Minibinder design against a Herbaspirillum HPt domain

The target was an HPt domain-containing protein from Herbaspirillum. The site was a largely helical surface, with nonpolar patches among polar and charged side chains, and the binder was an 89-residue minibinder that met it with two helices. All structures and outcomes described here were computed, and none was measured in an experiment.

Target sequence: MMPRYQHINPAVLLDAAGQDIPTFLELSATFLDIAPPMYERLHHAIAAGQAADVTLQSHSLKGTVALIGADQLATMLGRIEALSRTASLGEIHALWADLAQVYKETIAEVHLSIRHFQKSAGCSDDSRAG

Starting binder sequence: QRRRRYLRRLIRNAQETLEEQIEFIRRLYRIHRRKVRRFRARGQYRKVEKVIRRFGKLLARLIFNLLDFMYLAAEQLIQEEIEERRRRR

Co-folded model of the target and the binder:
């Protein structure tokens, strides 16, 4: 039974993993280590009104979330990136609450996918210590 | 004074992001190498071919995104330097 995902596409990483569940879990865990610091740098750049830094941080995070097939988040980050190039900071601030919510839900779905595939891996493991 | 502090922060943040992206790519590459080695040892050569192609495309996208980041960072720093020189005149 596969959960319904609104914000990620686990097929992206699963295909890259060659359908190997342990590899998928390692790639997913690696994403969860990397993305939060990137998100926080973007948040700080926006709060500081640093348009050049917003461009760099939004671009970097956008490329990273593509790993998990997070199309909505990537689109929002692309919008932030475009607005930062014209220093449209007011519009960026107006979008931030929605972006933060989509990011939170995206991260939650990555955790959900990990739990789902850990359960699948456990079901296929004989676990009989001999 | 204020501009020098701004430029130092921009450089620092770009460097931190670059280092994190390099480490991210390095970690993904290590996972990929280990998996290919295991599949090859198990005789699963069709899986090896598929994994190399699919994972290679993923790594390539991340590497090109990193190259774009470096270009953008250089562009931003050059623009800030040009603006500083214009104000000095």
């Amino acid at each position: 039974m596969m959960p319904r995902y609104q914000h990620i596409n686990p097929a992206v990483l699963l295909d890259a993993a060659g359908q190997d569940i342990p590899t998928f879990l390692e790639l997913s865990a690696t994403f969860l280590d990397i993305a939060p610091p990137m998100y926080e740098r973007l948040h700080h750049a926006i709060a500081a009104g640093q348009a050049a830094d917003v461009t760099l941080q939004s671009h970097s995070l956008k490329g990273t979330v593509a790993l998990i097939g997070a199309d909505q988040l990537a689109t929002m980050l692309g919008r932030i990136e475009a607005l930062s190039r014209t220093a449209s900071l007011g519009e960026i601030h107006a979008l931030w609450a929605d972006l933060a919510q989509v990011y939170k839900e995206t991260i939650a779905e990555v955790h959900l996918s990990i739990r789902h595939f850990q359960k699948s891996a456990g079901c296929s493991d004989d676990s009989r210590a001999g | 004074q204020r501009r020098r502090r701004y430029l130092r922060r921009l450089i620092r943040n770009a460097q931190e992001t670059l280092e994190e992206q390099i480490e991210f790519i390095r970690r993904l590459y290590r996972i990929h190498r280990r998996k290919v080695r295991r599949f090859r040892a198990r005789g699963q050569y069709r899986k090896v071919e598929k994994v190399i192609r699919r994972f290679g495309k993923l790594l390539a996208r991340l590497i090109f995104n990193l190259l774009d980041f470096m270009y953008l960072a250089a562009e931003q720093l050059i623009q800030e330097e040009i603006e500083e020189r214009r104000r000095r005149r």

Each trial made one or more swaps in the working design, meaning the best binder up to that point, and was compared with it. Swaps always refer to binder residues.

Trial 1. R9S/E80R changed R9 on the first helix, which only grazed target Q50, and E80 on the second, which grazed target A52. Carrying these swaps, the complex was predicted to be about as stable as the working design's. Both new residues stayed marginal, which probably explains the indifference to their charge, and binder Q21 lost its hydrogen bond to target S60. The swaps were not kept.

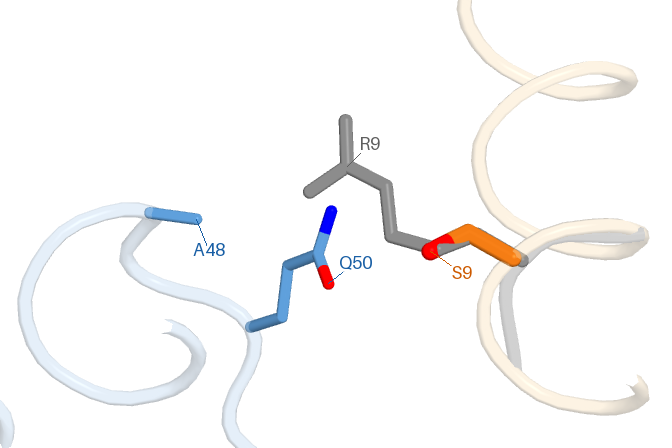
R9S near target A48 and Q50, with the old side chain in gray, the new one in orange and target residues in blue. Dashes in these pictures mark polar contacts in a single prediction; only those that persist from model to model count as bonds in the text.

Trial 2. R34L/N65V replaced R34, which formed a salt bridge with target E26, and N65, which hydrogen-bonded to target H59. Predicted binding was far weaker than that of the working design, and the pair was dropped. Neither new residue kept a steady contact, and packing shifted along the first helix. Nonpolar side chains cannot supply such polar bonds, a likely cause, though the cost could not be divided between the swaps.

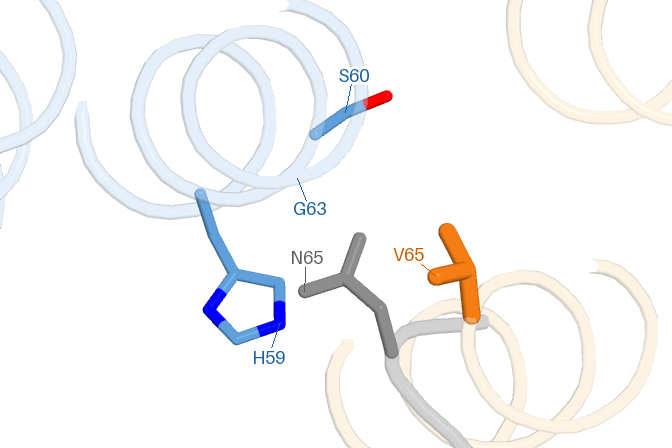
N65V with target H59, S60 and G63.

Trial 3. L72R altered a second-helix leucine that lay against target H59. With it, the binder's modelled hold loosened greatly, and the swap was rejected. The arginine still reached H59 but brought its positive charge close to target R85, and binder N65 lost its backbone hydrogen bond to H59. Repulsion between the arginines was a plausible reason.

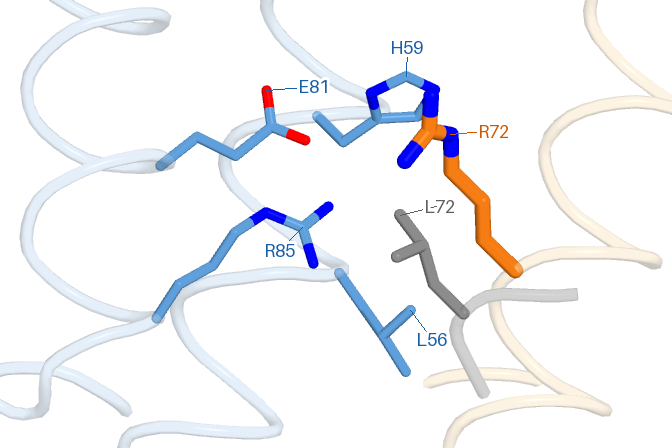
L72R with target L56, H59, E81 and R85.

Trial 4. A14K/N65S changed A14, which brushed target L56, and N65, the hydrogen-bonding partner of target H59. The prediction was a setback, so neither swap was kept. K14 leaned on L56 and S65 retained only the backbone bond to H59, while binder Y6 and L10 lost their contacts around target Q50, A52 and D53. Either the shorter serine or the bulkier lysine could have been responsible.

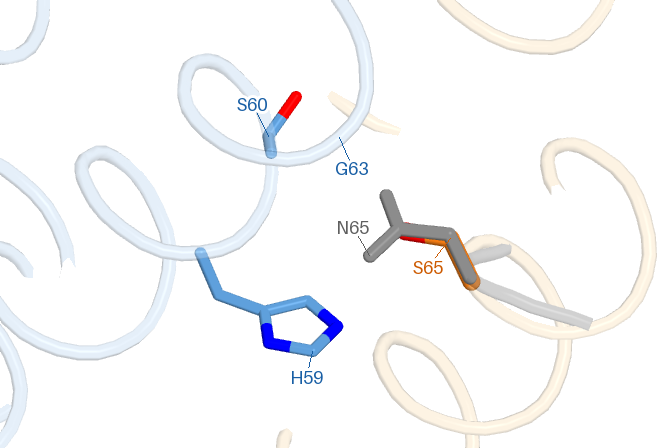
N65S beside target H59, S60 and G63.

Trial 5. R38K exchanged a first-helix arginine that had no lasting contact with the target. Neither the variant nor the working design was predicted to be the better binder. The lysine also stayed clear of the target, as might be expected of a conservative change, although binder F55 lost touch with target L27. R38 was retained.

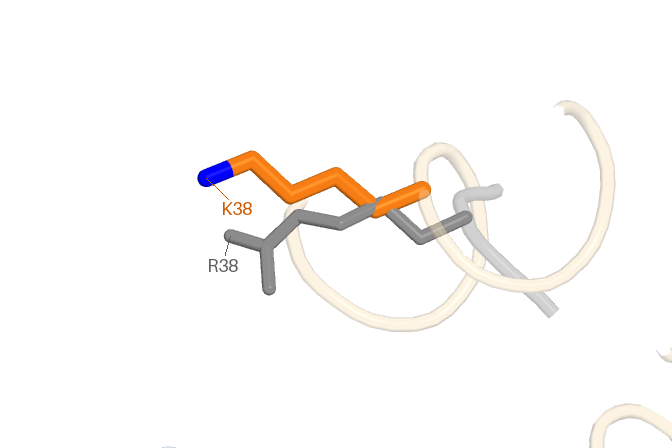
R38K, with no target residue near enough to be drawn.

Trial 6. E20Y replaced the first-helix glutamate that formed a salt bridge with target R41. The variant's affinity was estimated to be close to that of the working design, which stayed unchanged. The tyrosine rested against target P37 and R41. Either this packing made up for the salt bridge or the bridge had contributed little.

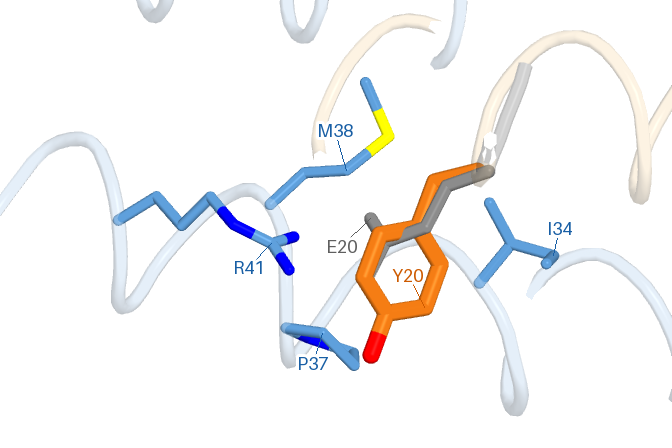
E20Y with target I34, P37, M38 and R41.

Trial 7. K35L changed a first-helix lysine that lay along target A17, D20 and T23 and hydrogen-bonded to the A17 backbone. The modelled complex appeared more stable, and this variant became the working design. Leucine kept the same neighbors without the hydrogen bond. Binder R38 gained a salt bridge to target D20, and binder E16 and Q21 met target R41 and M38, though Q21 lost its bond to target S60. Removing the lysine may have spared a partly buried charge and freed D20 to pair with R38.

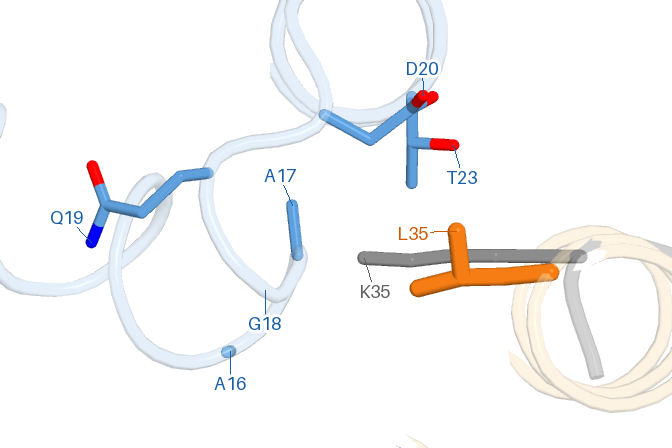
K35L with target A16, A17, G18, Q19, D20 and T23.

Trial 8. L18A/F24L shortened L18, which made no regular target contact, and F24, which sat among target T30, I34, T64 and L67. Predicted binding was on par with the working design, and the pair was not adopted. A18 remained out of contact, while L24 reached only I34 and L67. Covering those nonpolar residues was perhaps enough.

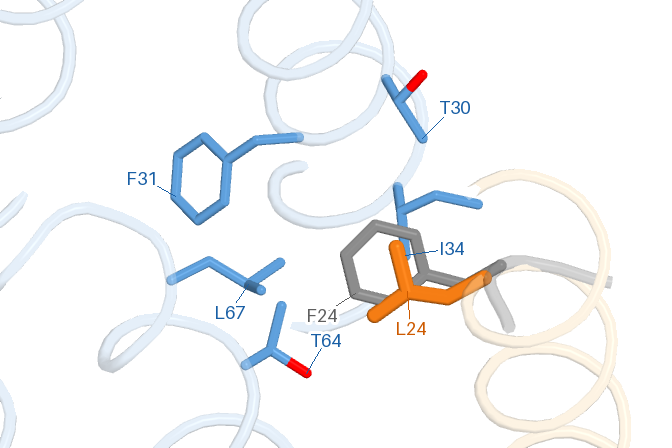
F24L among target T30, F31, I34, T64 and L67.

Trial 9. R54D reversed the charge of a second-helix arginine that lay against target D15 in a salt bridge. The binder's grip was predicted to hold, and R54 stayed. The aspartate merely skimmed target D15 and A16, and binder E16 lost its pairing with target R41. These salt bridges may have been worth little, as is common where water competes for the charges.

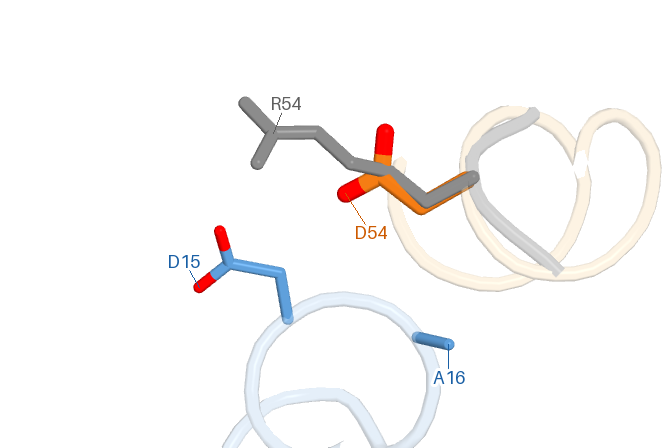
R54D near target D15 and A16.

Trial 10. Y6R replaced a tyrosine near the start of the first helix that rested on target Q50. The computed result was a neutral change, which was not carried forward. Arginine made the same contact, suggesting that this edge of the site did not need an aromatic ring.

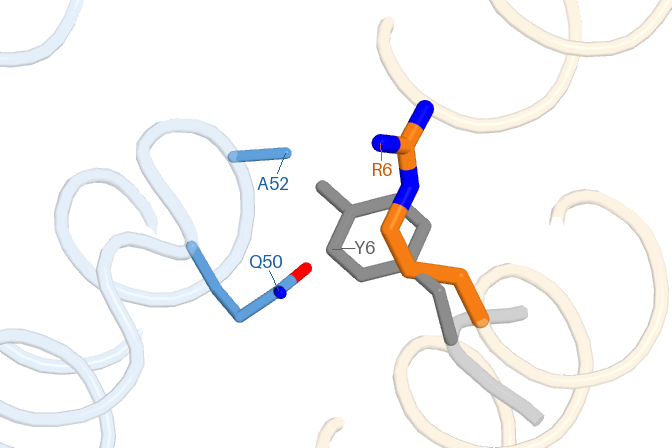
Y6R near target Q50 and A52.

Trial 11. E20N put a shorter, uncharged residue in place of the salt-bridge partner of target R41. The prediction favored neither the variant nor the working design, so E20 remained. Asparagine only grazed target I34 and R41, and binder T17 lost its hydrogen bond to R41. With little new packing to compensate, the salt bridge looked dispensable.

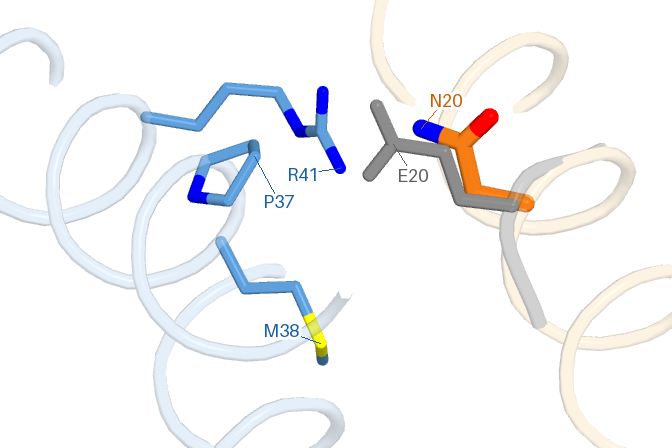
E20N with target P37, M38 and R41.

Trial 12. Q76N shortened a second-helix glutamine that touched target A52. Estimated affinity was close to that of the working design, and the swap was set aside. Asparagine still met A52, so the extra length apparently added little.

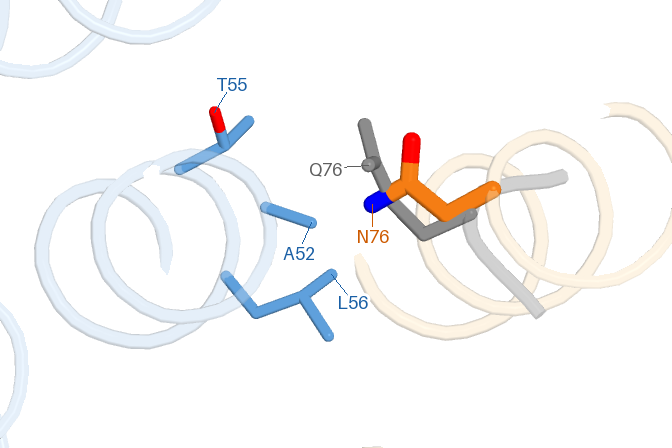
Q76N with target A52, T55 and L56.

Trial 13. E20L/L72I changed E20, still paired with target R41, and L72, which lay against target H59. The complex was predicted to be more stable, and both swaps entered the working design. L20 settled against target P37 and M38, while I72 touched target L56 as well as H59. Binder Q76 gained a hydrogen bond to the backbone of target A52, whereas binder T17 and Q21 gave up bonds to target R41 and T64 and packed against target Q57 and S60. A better nonpolar fit was the likely reason, but neither swap was tested alone.

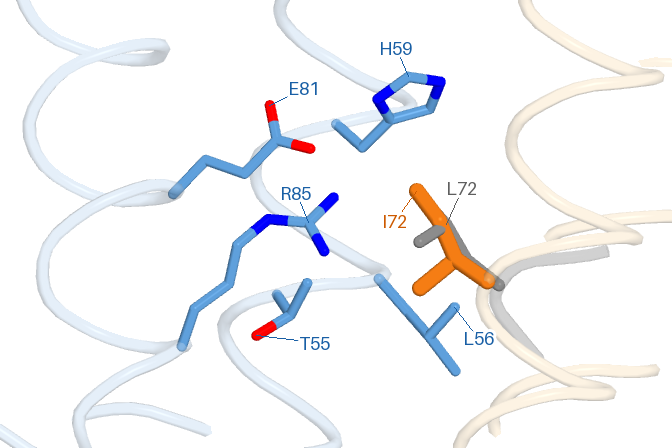
L72I with target T55, L56, H59, E81 and R85.

Trial 14. K47E reversed the charge of a second-helix lysine in glancing contact with target G18. Modelled binding matched that of the working design, so K47 stayed. The glutamate had no steady partner, and binder R54 and F55 lost their links to target D15 and A16. This again suggested that the D15 salt bridge mattered little.

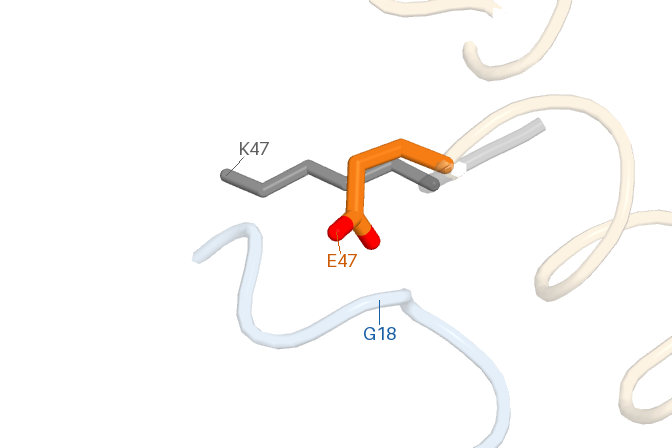
K47E near target G18.

Trial 15. R9E reversed the charge of the arginine that skimmed target Q50. The binder's hold was expected to stay about the same, and the swap was not kept. Glutamate was just as peripheral as arginine and serine had been, which probably explains why all were tolerated.

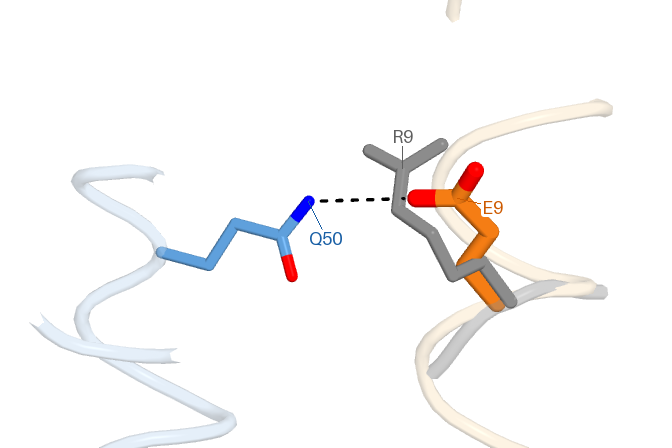
R9E near target Q50.

Trial 16. R46E changed a second-helix arginine with no consistent target partner. The predicted effect was neutral, and the working design stood. The glutamate likewise made no contact, so its charge was probably unimportant, although binder F39 and N65 lost packing against target G18 and H59.

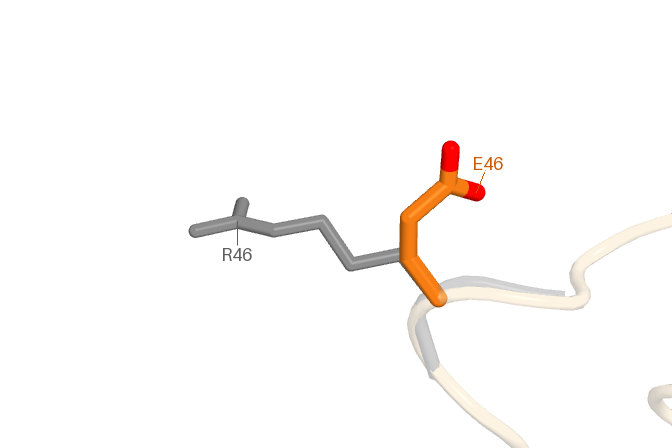
R46E, with no target residue close enough to show.

Trial 17. L35A trimmed the leucine that covered target A17, D20 and T23. Neither version was predicted to bind better, and leucine was retained. Alanine reached only T23, while binder F39 shifted from target G18 to D20. The gain in trial 7 may therefore have owed more to removing lysine than to leucine's bulk.

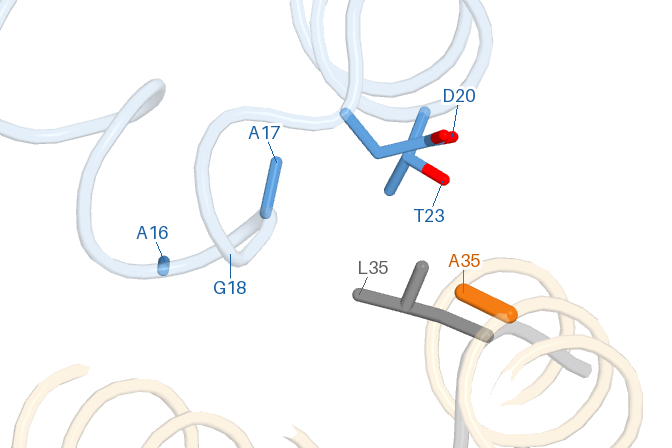
L35A with target A16, A17, G18, D20 and T23.

Trial 18. F24L/Q76L changed F24, then among target T30, F31, I34, T64 and L67, and Q76, which touched target A52 and L56 and hydrogen-bonded to the A52 backbone. Affinity was estimated to be near that of the working design, and the pair was not adopted. L24 kept I34, T64 and L67, while L76 lost the hydrogen bond but added target T55. Leucine seemed adequate at both positions, though opposing effects could have cancelled.

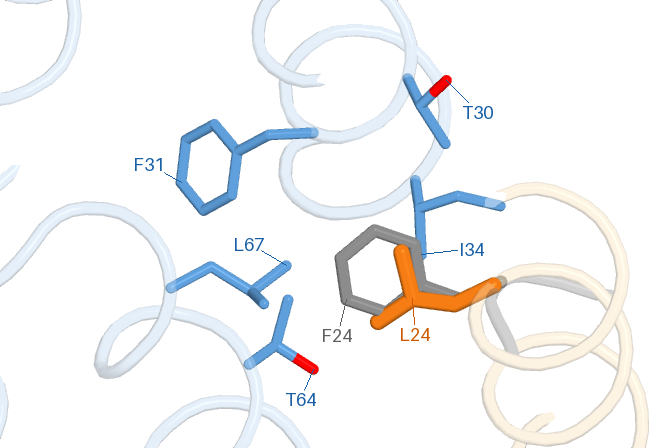
F24L with target T30, F31, I34, T64 and L67.

Trial 19. L35I substituted a beta-branched isomer for the leucine beside target A17, D20 and T23. The modelled complex appeared as stable as before, and L35 stayed. Isoleucine touched only D20, and binder R38 lost a hydrogen bond to T23. As with alanine, the exact nonpolar shape seemed to matter little.

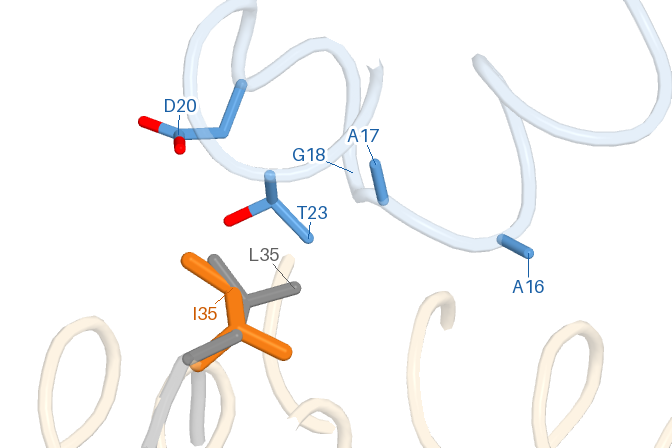
L35I beside target A16, A17, G18, D20 and T23.

The best design overall came from trial 13 and carried E20L/K35L/L72I. It was predicted to bind far better than the starting design, and its interface was modelled with confidence.

Final binder sequence: QRRRRYLRRLIRNAQETLELQIEFIRRLYRIHRRLVRRFRARGQYRKVEKVIRRFGKLLARLIFNLLDFMYIAAEQLIQEEIEERRRRR

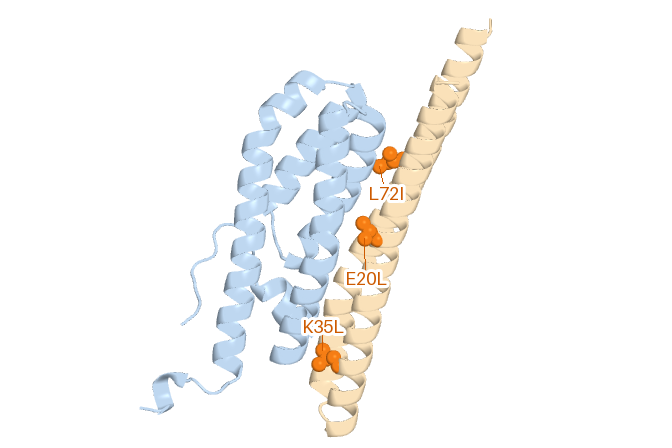
The final complex, with the target in pale blue, the binder in pale orange and the side chains that differ from the start as orange spheres.

On the binder's first helix, the predictions favored a nonpolar residue over lysine at position 35, beside target A17, D20 and T23, with leucine, isoleucine and alanine performing alike. Position 24 covered target I34 and L67 with either phenylalanine or leucine. Leucine at position 20, against target P37 and M38, was favored in combination with isoleucine at 72. Binder L10, L28, I31, F55, L58, F69 and A73 supplied further packing but were never varied.

On the second helix, the predictions favored an aliphatic residue at position 72, against target L56 and H59, and argued strongly against arginine there, close to target R85. They also supported keeping N65 hydrogen-bonded to target H59 and R34 paired with target E26, although those residues were only changed alongside another swap. The binder's salt bridges from positions 20 and 54 appeared expendable, and charge changes at positions 6, 9, 46, 47 and 80 made little predicted difference.